User: An exposed phenylalanine sits at the heart of this target's binding site, with an aspartate and an arginine just before it in the chain. What does a nanobody need in order to hold such a patch? The target is the molybdopterin synthase sulfur carrier subunit from Chloroflexota, a small protein that carries sulfur for molybdenum cofactor synthesis.
Target sequence: MNTQSNESKPANNRLDNYDSVTIELFGTARLLAGKNKISITYDNPTHLWELLRKLADIEPKLVGIVISNDRNSLTKSFILNLNGDRFVTDMNEVVVSGDNVLIFSSQSGG
Starting nanobody sequence: QVQLQESGGGLVQAGGSLRLSCAASERISDLALIGWFRQGPGKEREFAAAILTFPDFSYYADSVKGRFTISRDNDKNTVYLQMNSLKPDDTAVYYCAAIEYSPGANFRDPSNIQYWGQGTQVTVSS

The predicted pose of the binder on its target:
């Protein structure tokens, strides 16, 4: 246990000038990107649509297939799940540091 | 109508282990999420562990993380909760719970759960 780190920081974890969100890509999204995990740094809190635009900048091959052409949402063939427990369709939802954003095909099992 | 049937509850000494099973009447892969809640004496029912069935992602409540492991066997339509390093505070009725896909569904919220098992008692003695 390290009481020094807690005393020097606010109640929010180890807050820097930015925090990070992990995007996990599965199936077609993973194949297109050539990787299964991407860590994105943002000021917290941030909105999902902001996260998607950053992802599109990092992995432009996803645009038009996984990410909509306007970069504000996923295409209708893909689902977003937060932390494995919550399905999200509203891209105005806020994410925070340490969140996992899962992106996968809307088809069951694939 | 998905039916969930728990088994494996019982009395165990602190520091011991127990494995719970939840048999589903439908294929696990046809559910979006399946997992476990628990309700201790005088407490509210709380989330313990779950599996997102595709893409097979497991997650846990902080209170059980590192001690409990959730897993599944699709051939047997069964989800397991391996509980290690048990403490008296783990004493509870453990409920299997499941939901089908629904936009905005949140497994941590008991009001979002579509299917509940009958519960199995786990008692951890000192």
């Amino acid at each position: 246990m390290n009481t020094q780190s807690n005393e020097s920081k606010p109640a929010n974890n180890r807050l820097d000038n930015y925090d990070s969100v992990t995007i996990e890509l599965f199936g077609t999204a993973r194949l297109l990107a050539g990787k299964n995990k991407i860590s994105i740094t943002y000021d917290n809190p941030t909105h999902l649509w902001e996260l998607l635009r950053k992802l599109a900048d990092i992995e432009p091959k996803l645009v038009g297939i996984v990410i909509s052409n306007d970069r504000n949402s996923l295409t209708k063939s893909f689902i977003l799940n937060l932390n494995g427990d919550r399905f999200v369709t509203d891209m105005n939802e806020v994410v925070v540091s340490g969140d996992n954003v899962l992106i996968f095909s809307s088809q069951s099992g694939g | 109508q998905v039916q969930l049937q728990e088994s494996g509850g019982g009395l165990v000494q602190a520091g011991g282990s127990l494995r719970l099973s939840c048999a589903a009447s439908e294929r696990i892969s046809d559910l979006a999420l399946i997992g476990w809640f628990r309700q201790g004496p005088g407490k509210e029912r709380e989330f313990a562990a779950a599996i997102l069935t595709f893409p097979d992602f497991s997650y846990y409540a902080d209170s059980v993380k590192g001690r409990f492991t959730i897993s599944r066997d699709n051939d047997k339509n069964t989800v397991y909760l391996q509980m290690n390093s048990l403490k008296p505070d783990d004493t509870a009725v453990y409920y299997c719970a499941a939901i089908e896909y629904s936009p905005g569904a949140n497994f941590r919220d008991p009001s979002n759960i579509q299917y509940w098992g009958q519960g199995t008692q786990v008692t951890v003695s000192s």

Reply: That phenylalanine is the target's F87, next to D85 and R86. Further greasy surface comes from the target's F26, L102 and F104. In the starting nanobody, CDR2 residues L52, F54, P55 and F57 cover much of this surface, while Y59 packs on the target's G84 and D85. In CDR3, Y101 packs on F87, the backbones of G104 and A105 pair with that of F87, and R108 forms a salt bridge with D85. Structures and outcomes here are all computed, not measured: the binding effects are plausible, but they are only predictions.

User: Take the starting design as the template. What does a variant with the CDR3 substitutions Y101→N and G104→A do?

Reply: It scores far below the template, which stays as it is. In the template, Y101 packs on the target's I79 and F87, and G104 makes a backbone-to-backbone hydrogen bond with F87. The model finds no reliable placement for the variant, so there are no new contacts to compare. Asparagine is smaller and more polar than tyrosine, which probably suits a greasy contact less well, but the two substitutions can't be separated.

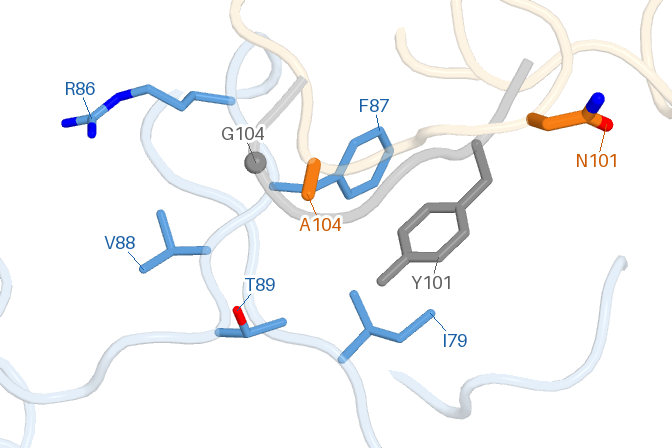
Binder substitutions Y101→N and G104→A, laid onto the earlier design's pose near target residues I79, R86, F87, V88 and T89, with the old side chains gray, the new ones orange and the target blue. Each close-up shows one of several predicted models, with close polar atoms joined by dashes; only those that persist from model to model count as bonds in the text.

User: What about F57→Y in CDR2 with A105→V in CDR3?

Reply: This variant is far superior by the score, and both substitutions enter the template. Y57 still packs on the target's G84 and L102, as F57 did, and adds a hydrogen bond to N100. V105 loses the backbone pairing with F87 and only grazes the target. Elsewhere, P103 now packs on the target's T89, while L52 leaves F104 and N106 leaves R86. A likely benefit is that tyrosine keeps the ring and adds a polar group, though A105→V may contribute too.

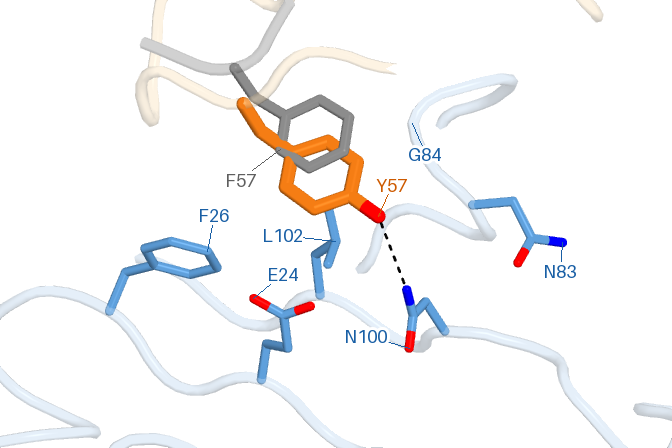
Binder substitution F57→Y beside target residues E24, F26, N83, G84, N100 and L102.

User: On that new template, how do P55→L and N106→F fare?

Reply: By the score the pair is far inferior, so neither is kept. The contacts don't show why. L55 packs on the target's F26 and F104, just as P55 does, and F106 rests more firmly on D85 and R86 than N106 did. L33 even gains packing on F87, L52 gains it on F104, and V105 recovers the backbone pairing with F87. More contact does not guarantee a better prediction.

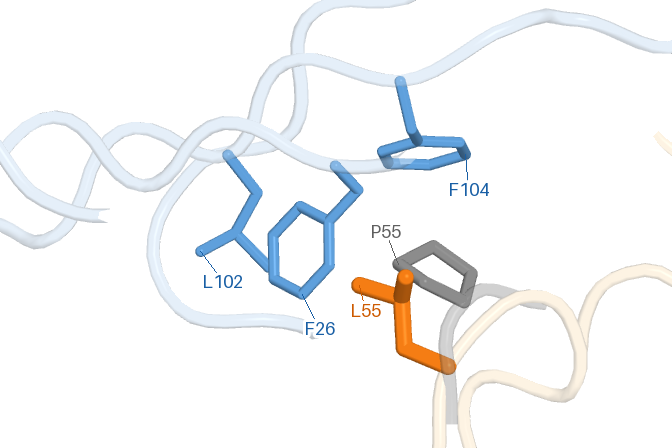
Binder substitution P55→L beside target residues F26, L102 and F104.

User: And if position 55 becomes charged, with P55→R alongside F107→I?

Reply: The variant scores far below the template, which is unchanged. P55 normally lies against the target's F26 and F104, and the backbone of F107 pairs with that of D85. No dependable pose emerges for the variant, so the fate of these contacts is unknown. A charged arginine is probably a poor match for two phenylalanines, but F107→I could also be to blame.

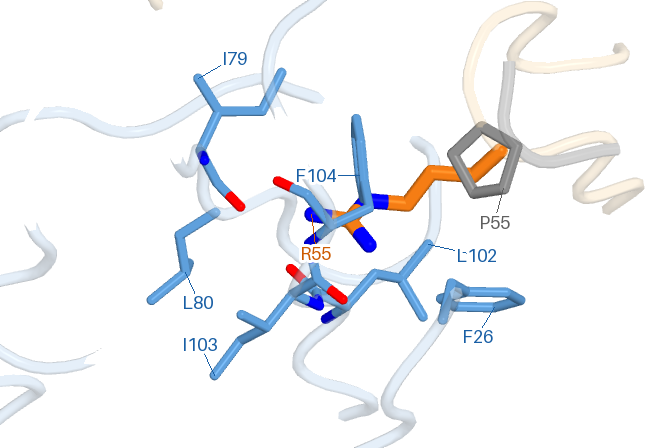
Binder substitution P55→R, laid onto the earlier design's pose near target residues F26, I79, L80, L102, I103 and F104.

User: What happens with P55→I and Y57→Q, both in CDR2?

Reply: The result is inferior by the score, though not drastically, and the template stands. I55 keeps the packing on the target's F26 and F104. Q57 gives up G84, L102 and the hydrogen bond to N100, and packs on F26 instead. Y59 also loses its hydrogen bond to the backbone of G84 and its packing on D85, despite new packing by L52 on F104, F54 on F87 and N106 on R86. The loss of the aromatic ring at 57 may matter most, but the pair leaves that open.

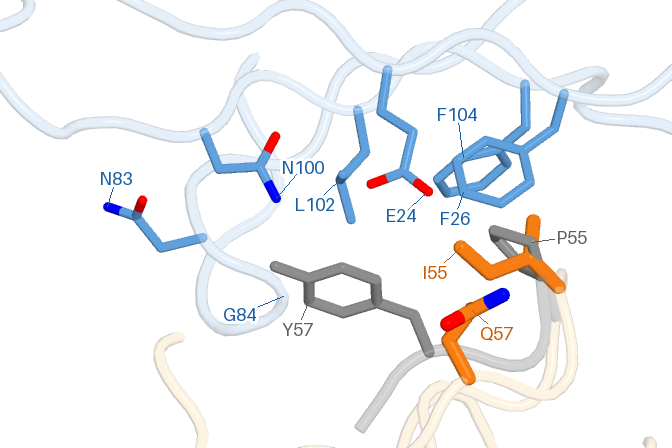
Binder substitutions P55→I and Y57→Q beside target residues E24, F26, N83, G84, N100, L102 and F104.

User: Suppose position 57 is greasy but not aromatic: Y57→L, with P103→D in CDR3?

Reply: That variant scores far below the template, so both substitutions are dropped. At stake are Y57's packing on the target's G84 and L102, its hydrogen bond to N100, and P103's packing on T89. The predicted pose is too uncertain to say what replaces them. Leucine has no polar group to offer N100, which may be part of the problem; the share due to P103→D is unknown.

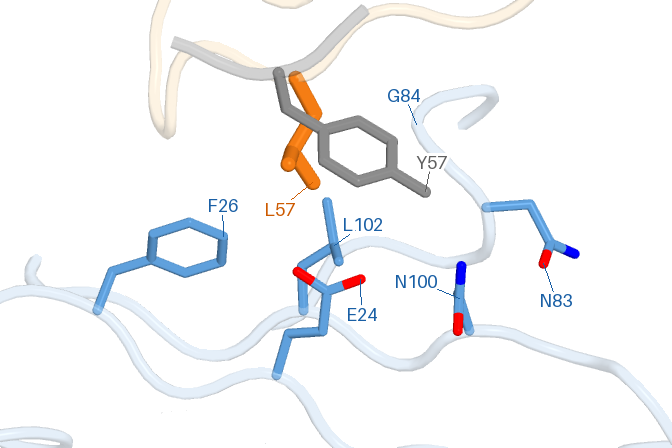
Binder substitution Y57→L, laid onto the earlier design's pose near target residues E24, F26, N83, G84, N100 and L102.

User: How does the template respond to Y59→A together with R108→Q?

Reply: Badly: the variant is far inferior by the score, and the template remains. Y59 packs on the target's G84 and D85, and its side chain hydrogen-bonds to D85 and to the backbone of G84. R108 packs on D85 and forms a salt bridge with it. The variant has no trustworthy pose, but alanine is too small to replace the tyrosine and glutamine lacks arginine's charge, so either change could plausibly hurt.

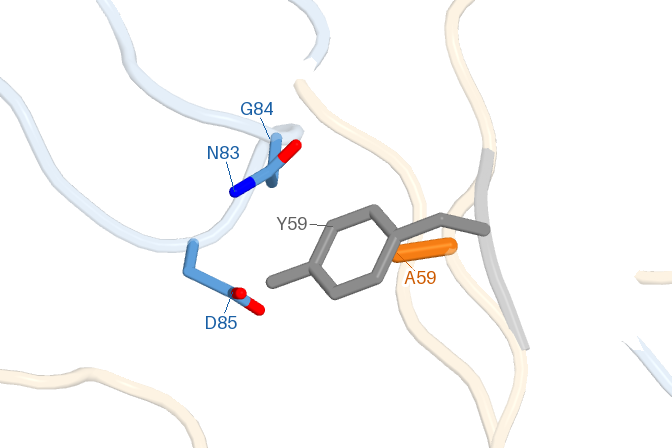
Binder substitution Y59→A, laid onto the earlier design's pose near target residues N83, G84 and D85.

User: Is a larger side chain at 59 any different, in a variant with L33→N and Y59→L?

Reply: It still scores below the template, which does not change. L59 packs on the target's G84 and D85 but makes neither of Y59's hydrogen bonds. N33 partly compensates, with its side chain bonding to the backbone of G84, where L33 had only light contact. L52 also gains packing on N81. The lost polar contacts at 59 are a reasonable explanation, though L33→N cannot be ruled out.

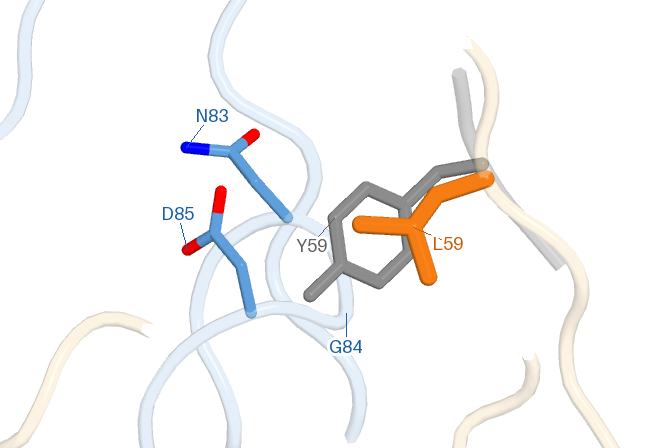
Binder substitution Y59→L beside target residues N83, G84 and D85.

User: What if charge goes into two aromatic positions, F54→K in CDR2 and Y101→E in CDR3?

Reply: The variant is far inferior by the score, and neither charge is carried forward. F54 packs on the target's F104 and Q107, and Y101 packs on F87. No confident arrangement is predicted for the replacements. Charged side chains probably fit poorly against these phenylalanines, though the result doesn't show which substitution does more harm.

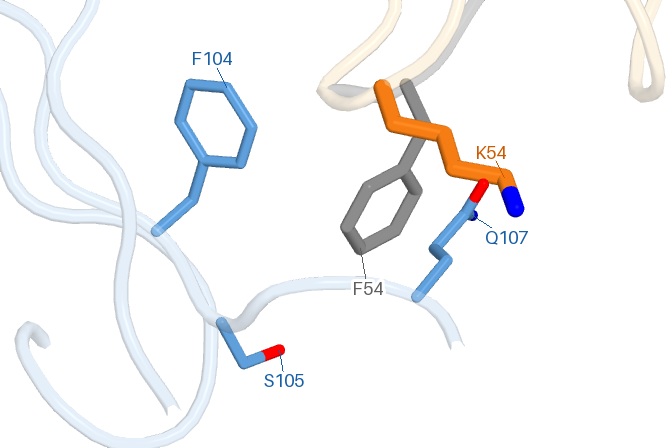
Binder substitution F54→K, laid onto the earlier design's pose near target residues F104, S105 and Q107.

User: L33 and P103 look peripheral. What do L33→T and P103→I do?

Reply: Together they score far below the template, which is retained. L33 only brushes the target's G84, D85 and F87, and T33 has no lasting contact at all. I103 sits loosely by T89, where P103 packs properly. These are small losses for such a large predicted drop, so the contacts alone don't account for it.

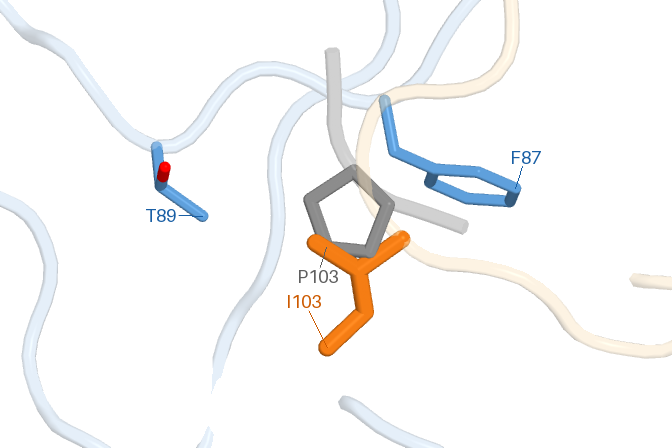
Binder substitution P103→I beside target residues F87 and T89.

User: And S29→T in CDR1 with Y57→V in CDR2?

Reply: This one is far inferior by the score as well, leaving the template as before. S29 lies only lightly against the target's Q107, whereas Y57 packs on G84 and L102 and hydrogen-bonds to N100. The variant's pose is not reliable enough to read. Valine lacks both the ring and the polar group of tyrosine, a likely handicap, although S29→T came with it.

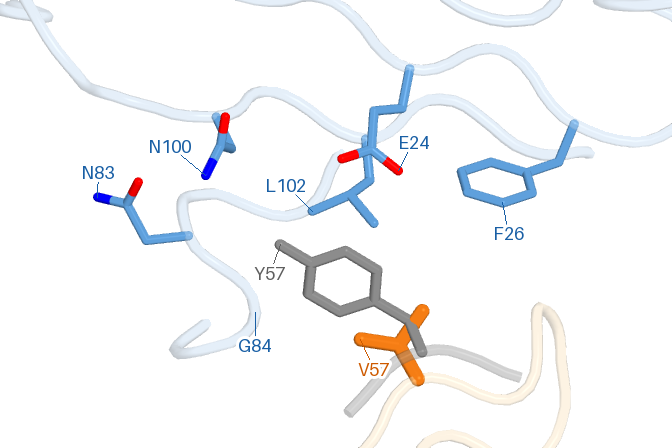
Binder substitution Y57→V beside target residues E24, F26, N83, G84, N100 and L102.

User: Now P55→V in CDR2 and R108→K in CDR3?

Reply: This variant scores above the template, so V55 and K108 are both carried forward. V55 keeps the packing on the target's F26 and F104. K108 no longer shows the salt bridge with D85, but it packs there and its backbone hydrogen-bonds to D85. L52 gains packing on N81 and F104, and F54 on I79, while Y59 loses its bond to the backbone of G84. Lysine keeps a positive charge near the aspartate, which may be why the change is tolerated; the gain itself can't be assigned to either substitution.

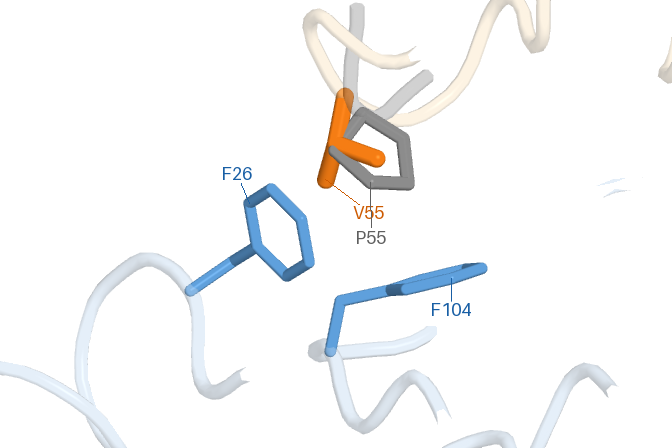
Binder substitution P55→V beside target residues F26 and F104.

User: With those in place, what do F54→A and N106→S do?

Reply: The variant is superior by the score, and the template takes on A54 and S106. A54 keeps packing on the target's F104 but gives up I79 and F87. S106 trades N106's contacts with R86 for a hydrogen bond to D85. Other contacts disappear: Y101 with I79, P103 with T89, and the backbone-to-backbone bond between F107 and D85. With so much lost, the contacts don't explain the predicted gain.

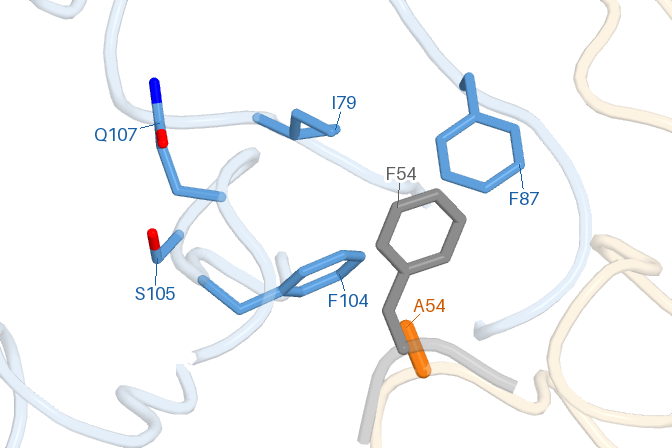
Binder substitution F54→A beside target residues I79, F87, F104, S105 and Q107.

User: Does leucine at 55 work in this newer setting, as V55→L with S106→N?

Reply: No, the variant scores far below the template, and V55 and S106 stay. L55 packs on the target's F26 and F104 and also reaches L102. N106 packs on R86 but loses the hydrogen bond to D85. Y59 drops its own bond to D85 and L52 its packing on G84, while F107 regains backbone pairing with D85. Leucine's extra bulk may disturb its neighbors, and P55→L was also in a low-scoring pair, but neither variant tests it alone.

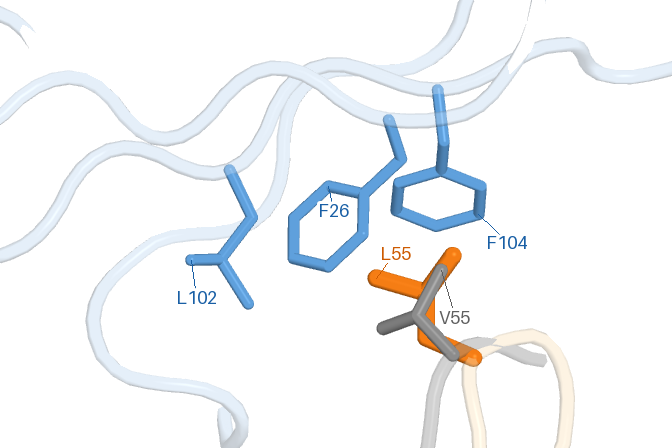
Binder substitution V55→L beside target residues F26, L102 and F104.

User: How about two histidines, L33→H and Y59→H?

Reply: The score is about level with the template's, so the template is kept. H33 packs on the target's D85 and F87, and its side chain hydrogen-bonds to the backbone of G84. H59 still packs on G84 and D85 but loses the hydrogen bond to D85, and Y57 loses its bond to N100. F107 regains backbone pairing with D85. The new and lost polar contacts may roughly cancel out.

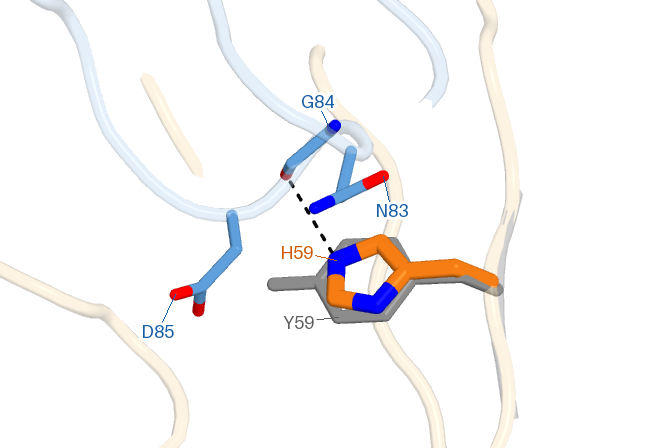
Binder substitution Y59→H beside target residues N83, G84 and D85.

User: What do L52→P and Y57→F do to CDR2?

Reply: They give a variant that is inferior by the score, and neither is adopted. L52 packs on the target's N81, G84, F87 and F104; P52 only skims G84. F57 packs broadly, on E24, N83, G84, N100 and L102, but without a hydrogen bond to N100. Y59 loses its bond to D85, while L33 gains packing on F87, P103 on T89, and F107 pairs with the backbone of D85. The poor reach of P52 and the missing polar group on F57 are both plausible causes.

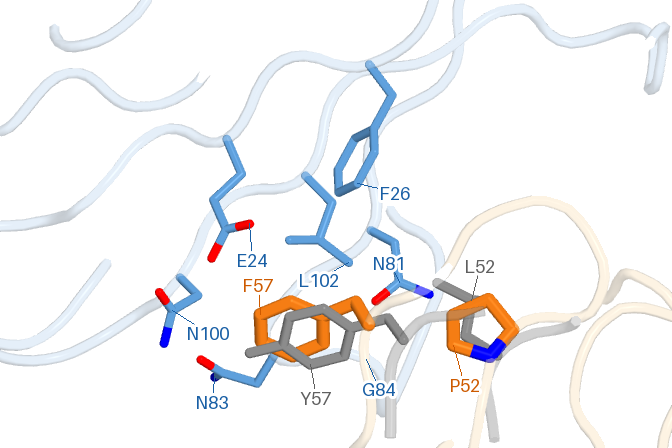
Binder substitutions L52→P and Y57→F beside target residues E24, F26, N81, N83, G84, N100 and L102.

User: Could an acid in CDR3 use the target's arginine, in a variant with L33→S and S106→D?

Reply: It does use it, yet the variant scores below the template, which stays put. D106 forms a salt bridge with the target's R86 but also sits close to D85, which carries the same charge. S33 touches only G84, and lightly. Y59 swaps its bond to D85 for one to the backbone of G84, and F107 regains backbone pairing with D85. Repulsion between the two acids may offset the salt bridge, though L33→S could also contribute.

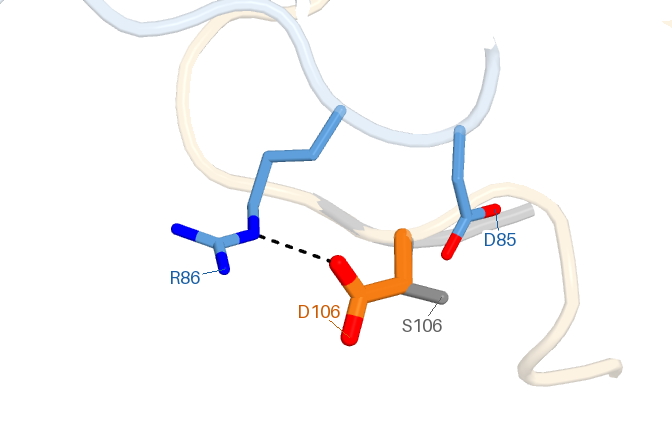
Binder substitution S106→D beside target residues D85 and R86.

User: And a bigger side chain at 52, as L52→F with V105→Q?

Reply: The variant is far inferior by the score, so L52 and V105 remain. F52 keeps all of L52's packing and adds the target's L102. Q105 stays as loosely placed near D85 and R86 as V105. Y57 gains packing on F26 and P103 on T89, while A54 loses F104 and Y59 exchanges its bond to D85 for one to the backbone of G84. Nothing in these contacts clearly explains so large a predicted drop.

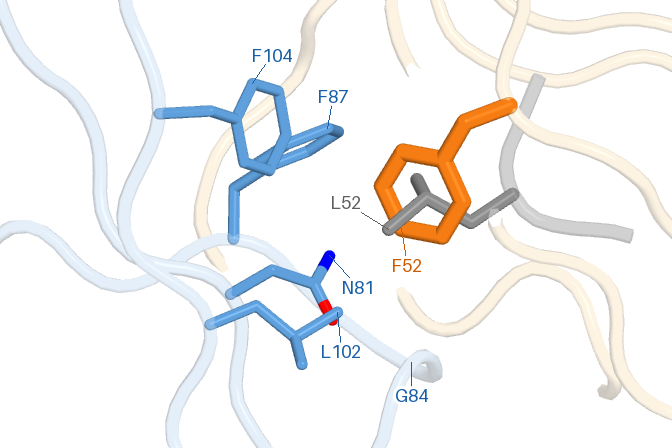
Binder substitution L52→F beside target residues N81, G84, F87, L102 and F104.

User: So which design comes out on top, and what does this target want from a binder?

Reply: The best is the template that carries A54, V55, Y57, V105, S106 and K108. It scores far above the starting design, and its predicted interface is confident.
Final nanobody sequence: QVQLQESGGGLVQAGGSLRLSCAASERISDLALIGWFRQGPGKEREFAAAILTAVDYSYYADSVKGRFTISRDNDKNTVYLQMNSLKPDDTAVYYCAAIEYSPGVSFKDPSNIQYWGQGTQVTVSS

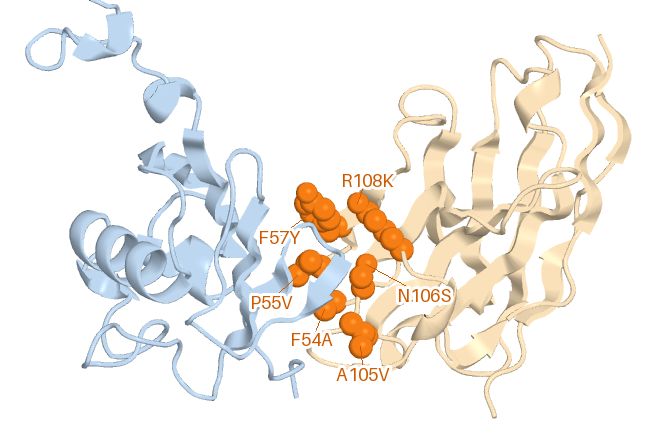
The whole final complex, with the target pale blue, the binder pale orange and the side chains that differ from the start shown as orange spheres.

User: What should I carry over to a new design?

Reply: The predictions favor a snug, mostly greasy CDR2 with a few well-placed polar groups. At 57, tyrosine looks best: it packs on the target's G84 and L102 and bonds to N100, and every variant replacing it scores lower, though always with a second substitution. At 55, a compact valine suits the target's F26 and F104; leucine, isoleucine and arginine all appear in lower-scoring pairs. Leucine at 52 is favored over proline or phenylalanine, and small alanine is accepted at 54, where lysine fares badly.

Around the target's D85, position 59 wants a side chain that can pack and also hydrogen-bond. Tyrosine does both, histidine holds level when paired with L33→H, and alanine and leucine come out lower. Position 108 seems to want a positive charge, and a small polar serine at 106 is favored over asparagine, phenylalanine or aspartate in the final setting or its predecessors. Y101 is worth keeping against F87, since both polar replacements sit in far weaker predictions. The backbone contacts of G104 and F107 also deserve caution.

What to avoid is charge against the phenylalanines, a second acid beside D85, and bulk added just to gain contact. Since the substitutions came in pairs, most of these lessons remain likely rather than proven, and whether any of these designs really binds is unknown.